Scientist: How does a binder grip an exposed strand, whose backbone needs hydrogen-bond partners, while also covering the greasy side chains and accommodating the charges around it? That is the problem posed by this site on a dienelactone hydrolase family protein from Pacificimonas.

The target sequence is MTKRREFEIETDGITLRSLLVTPEGEAPFAAVLIFPQWSGRSPSEETFAERLAALGYAAIACDLYGDARRGRDTAENEALMTPLTDDRARLRTRLEATLAAARDLDEVDADRIATAGFCFGGLCAIDLARSGADIRACASFHGLLSAPEGLDEREIRATVAVYHGWADPMAPPDHVVALGEELTRRKADWYLTGYGHAVHAFTREDADDRDSGIAYDAHADRRSWRDFTGLLEEALA

The starting minibinder, 81 residues long, is SVIDINDPNVYLIAAIIREDGSKLFAYYDEKKKILEFLASKDGEIAEHAGTIFDVTEEEAYEIAEIIAEILGAKIKVFNKN

Colleague: The structures here are models, so every effect on binding is a prediction rather than a measurement. Binder strand 4 pairs with the backbone of target L192, G194 and G196, while binder helix 1 lies across target W166, P173, D174 and V177. All substitutions are in the binder.

Scientist: Take R18S+H48Y. R18, on strand 1, forms a salt bridge with target E181, and H48, on strand 4, grazes target Y191. What happens?

Colleague: The predicted effect is strongly negative. Y48 rests against Y191, but S18 has no lasting contact. Losing the charge pair may outweigh the aromatic packing, though the substitutions are not separated. The start remains the working design.

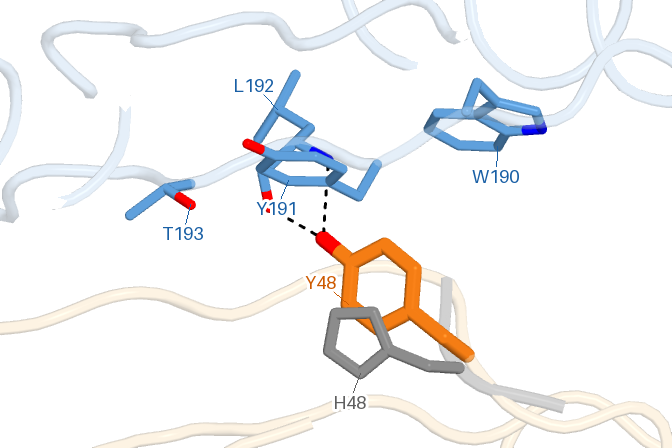
H48Y near target W190, Y191, L192 and T193, with the old side chain gray, the new one orange and target residues blue. Only one of the repeated predictions is pictured each time, with dashes for its possible hydrogen bonds; a bond that most other predictions lack is treated as absent in the text.

Scientist: What about L71R? L71, in helix 1, lies against target V177.

Colleague: Its predicted effect is negative. R71 still meets V177 and adds a salt bridge to target E181. That bridge may not repay the cost of bringing a charge onto a hydrophobic patch.

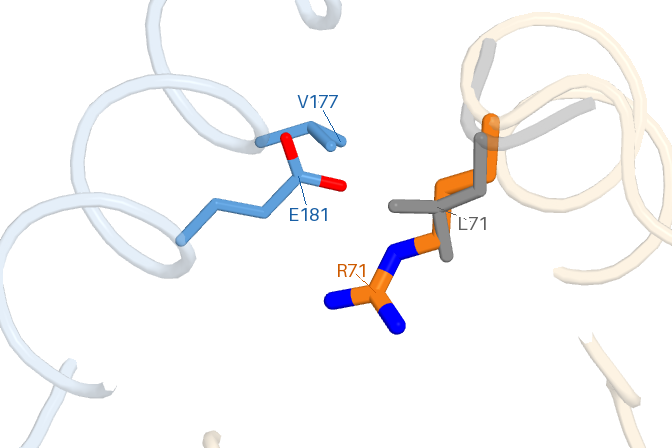
L71R beside target V177 and E181.

Scientist: And V2T, at a loop position with no persistent target contact?

Colleague: The prediction is essentially unchanged. T2 does not engage the target either, so its hydroxyl probably matters little. The working design keeps V2.

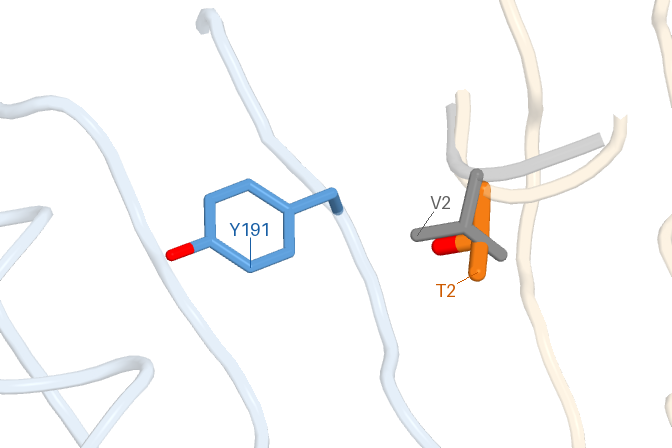
V2T shown with target Y191.

Scientist: How does I52F+I70R fare? I52, on strand 4, touches target W166 and G194, while I70, in helix 1, covers target P173, D174 and V177.

Colleague: The predicted effect is strongly negative, and the binder cannot be placed reliably, so the new contacts are unknown. Phenylalanine might crowd the strand, or arginine might suit the largely nonpolar patch poorly.

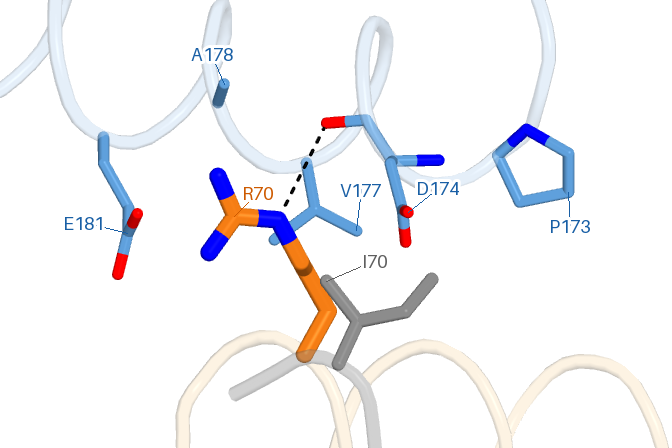
I70R with target P173, D174, V177, A178 and E181.

Scientist: In helix 1, I63 leans on target W166. What does I63F do?

Colleague: It has a large negative predicted effect, again leaving no trustworthy bound arrangement. Aromatic rings can stack, but I suspect there is too little room beside this tryptophan for a rigid phenyl group.

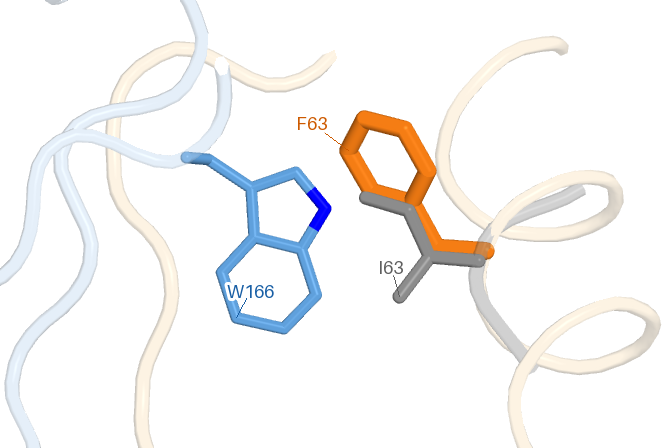
I63F next to target W166.

Scientist: A49, on strand 4, only brushes target W190 and L192. What comes of A49H?

Colleague: The predicted effect is positive, and A49H enters the working design. H49 nestles against W190, hydrogen-bonds to its side chain and backbone, and pairs backbone to backbone with L192. The gain could come from the imidazole's contacts, the extended strand pairing, or both.

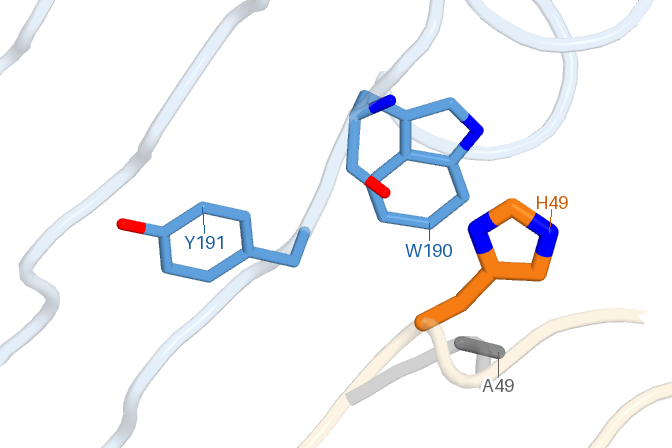
A49H beside target W190 and Y191.

Scientist: Loop residue D54 now hydrogen-bonds to target H219 and, through its backbone, to target H197. I70 still covers target P173, D174 and V177. What about D54S+I70Y?

Colleague: This variant comes out negative in the prediction. Y70 covers the same residues, and S54 keeps the H197 bond but loses H219. That loss is a plausible cause, although tyrosine's bulk could contribute.

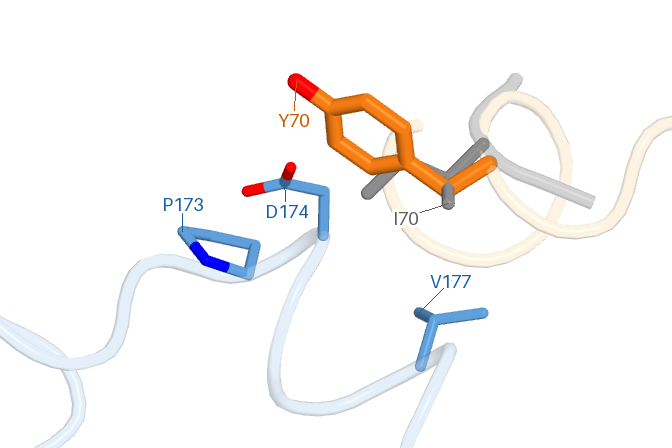
I70Y with target P173, D174 and V177.

Scientist: And D54E+I63V, changing that same aspartate and the isoleucine against target W166?

Colleague: Here too the predicted effect is negative. V63 still touches W166, and E54 keeps the bonds to H197 and H219, but its carboxylate approaches target D217. Charge repulsion or looser packing by the smaller valine could be responsible.

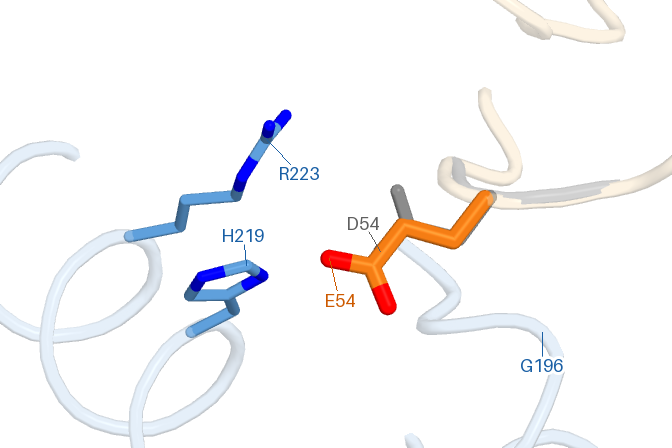
D54E near target G196, H219 and R223.

Scientist: In helix 1, I67 contacts target V177, and L71 now touches target V177 and E181. What follows from I67T+L71M?

Colleague: A negative predicted effect. T67 hardly reaches V177, while M71 keeps V177 but loses E181. Thinner hydrophobic cover over the valine is a likely reason, though neither substitution can be singled out.

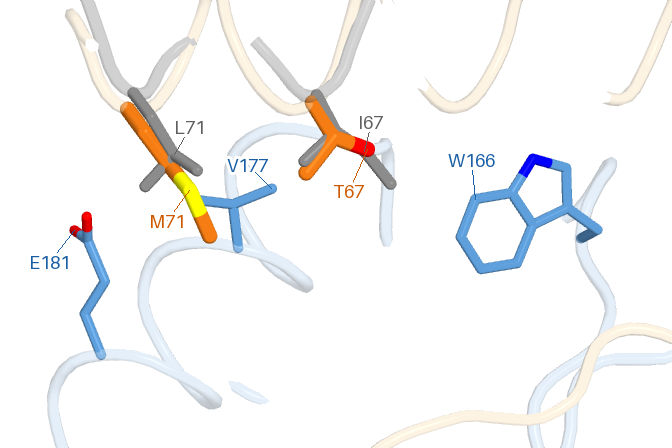
I67T+L71M with target W166, V177 and E181.

Scientist: What does D54S do alone, given the aspartate's bonds to target H197 and H219?

Colleague: On its own, the predicted effect is negative. S54 merely skims target G196 and H197, with neither bond retained. Aspartate's reach and charge seem to suit this spot, and the earlier D54S+I70Y result need not be blamed on tyrosine.

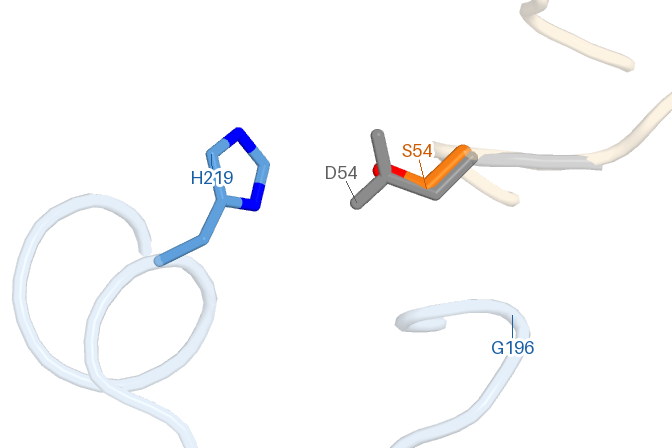
D54S near target G196 and H219.

Scientist: How about E19K+G50I? Loop residue E19 has no stable target contact, and G50, on strand 4, scarcely meets target L192.

Colleague: The predicted effect is positive, so both join H49 in the working design. I50 fits against target W190 and L192, while K19 remains unengaged. Filling the space left by glycine with a hydrophobic, strand-favoring side chain is an appealing explanation, but a contribution from the charge reversal cannot be excluded.

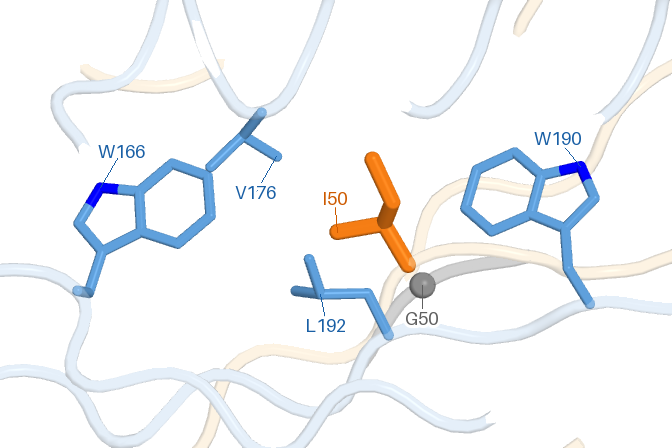
G50I among target W166, V176, W190 and L192.

Scientist: F53, on strand 4, now lies against target T193 and R223, and its backbone pairs with target G194 and G196. What does F53Q change?

Colleague: The predicted effect is neutral, and F53 stays. Q53 keeps the pairing and touches target T193 and Y195, while binder L71 loses contact with target E181. The backbone may matter more here than the ring.

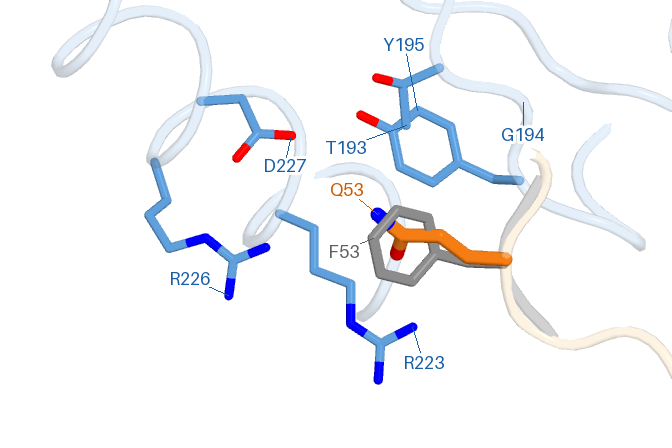
F53Q with target T193, G194, Y195 and R223.

Scientist: What of I66L+I70H in helix 1? I66 now just grazes target P173, and I70 spans target P173, D174 and V177.

Colleague: No clear change is predicted, so neither is kept. L66 sits more fully against P173, and H70 retains isoleucine's partners. This part of the helix appears to allow some variety, unless the two effects cancel.

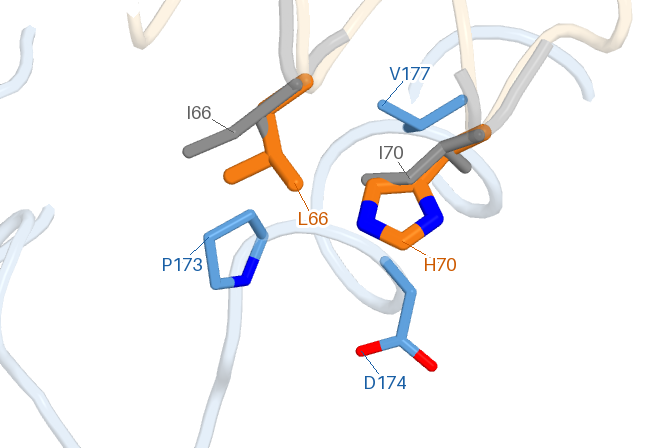
I66L+I70H beside target P173, D174 and V177.

Scientist: Returning to the ring against target T193 and R223, how does F53T behave?

Colleague: It is neutral in the prediction. T53 preserves the strand pairing and adds a hydrogen bond to the backbone of target G194. Meanwhile binder I52 loses its packing with G194, and binder L71 with target E181, so gains and losses may balance.

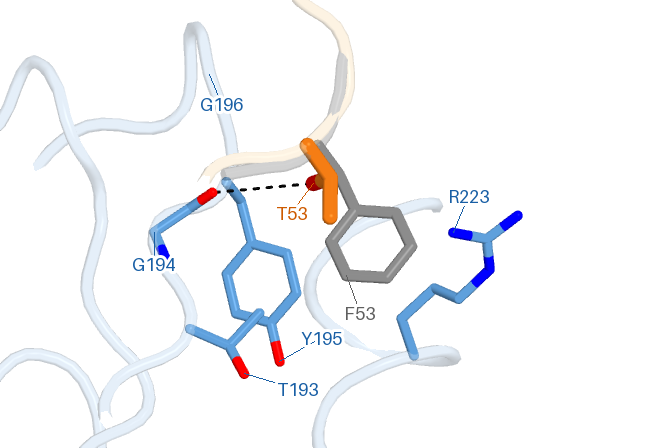
F53T with target T193, G194, Y195, G196 and R223.

Scientist: And F53V+I67V, shrinking both that ring and the isoleucine on target V177?

Colleague: The prediction stays about level. V53 holds the backbone pairing and meets target Y195, and V67 still reaches V177. Unlike threonine at 67, valine maintains that packing, perhaps because it is wholly nonpolar.

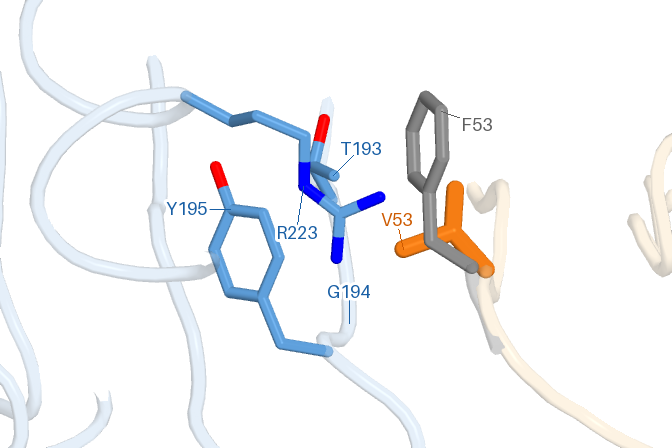
F53V near target T193, G194, Y195 and R223.

Scientist: On strand 4, I50 touches target W190 and L192, and I52 touches target W166 and G194. What happens with I50V+I52V?

Colleague: The predicted effect is neutral, and the isoleucines remain. The valines keep those contacts, with V50 also reaching W166. Being hydrophobic and beta-branched like isoleucine, they probably do much the same job.

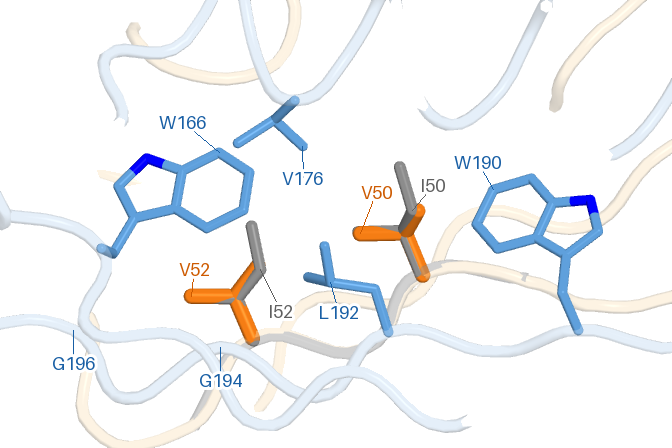
I50V+I52V among target W166, V176, W190, L192, G194 and G196.

Scientist: What about H49A+F53Y? H49 packs and hydrogen-bonds with target W190 and pairs with target L192, while F53 rests on target T193 and R223.

Colleague: Together they have no appreciable predicted effect. A49 gives up W190 but keeps the backbone bond to L192, which the original alanine lacked. Y53 keeps phenylalanine's contacts and adds target Y195. Tyrosine may offset the loss, or histidine may matter less once I50 is present.

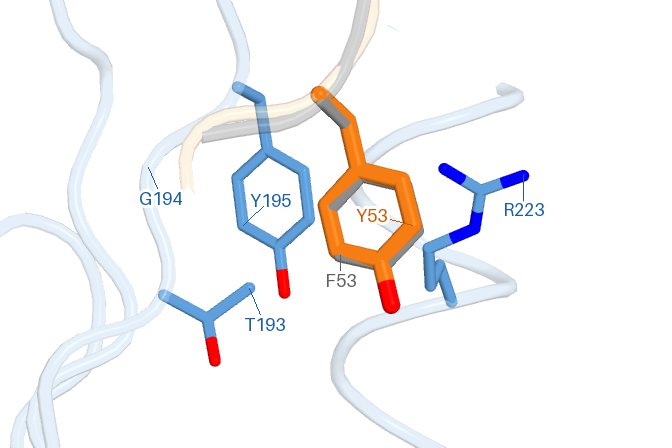
F53Y beside target T193, G194, Y195 and R223.

Scientist: And R18Y, replacing the arginine that forms a salt bridge with target E181?

Colleague: The predicted effect is neutral, although Y18 makes no sustained contact. The bridge therefore looks dispensable in this working design. That weakens it as an explanation for R18S+H48Y, where serine itself, H48Y or the earlier background might have mattered. The contacts do not settle it.

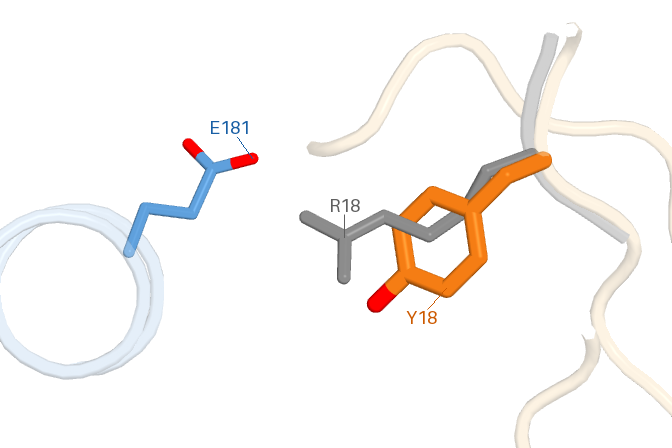
R18Y shown with target E181.

Scientist: Which design comes out best overall?

Colleague: The working design carrying E19K+A49H+G50I. Its predicted improvement over the start is large, and its interface is modeled with confidence. In that model binder D54 forms a salt bridge with target R223, while binder E47 sits near the like-charged target D189.

Its sequence is SVIDINDPNVYLIAAIIRKDGSKLFAYYDEKKKILEFLASKDGEIAEHHITIFDVTEEEAYEIAEIIAEILGAKIKVFNKN

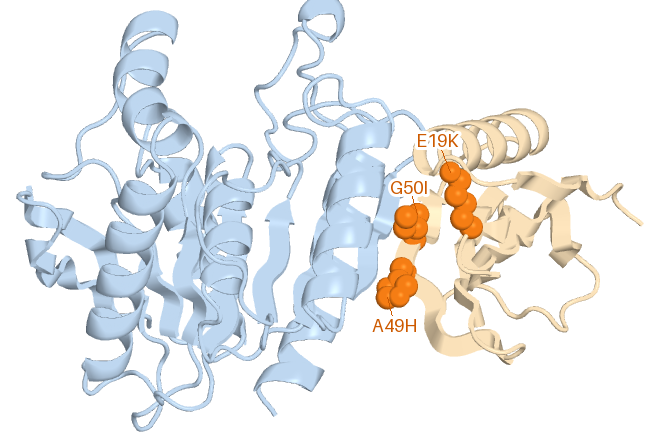
The whole final complex, with the target pale blue, the binder pale orange and the side chains of E19K+A49H+G50I as orange spheres.

Scientist: So what does this target want from a binder?

Colleague: The predictions favor a strand whose backbone, at binder positions 49, 51 and 53, pairs with target L192, G194 and G196. They favor isoleucine or valine at 50 and 52, against target W190, L192 and W166. Histidine suits 49 but may be replaceable, and 53 accepts aromatic, polar or small branched side chains while the pairing holds. At 54, aspartate is preferred.

On the binder helix, they favor aliphatic side chains at 63 against target W166, and at 67 and 71 against target V177, with some latitude at 66 and 70. They argue against phenylalanine at 63, arginine at 71 and serine at 54. With less certainty, because each comes paired with another substitution, they also discourage glutamate at 54, threonine at 67, phenylalanine at 52 and arginine at 70.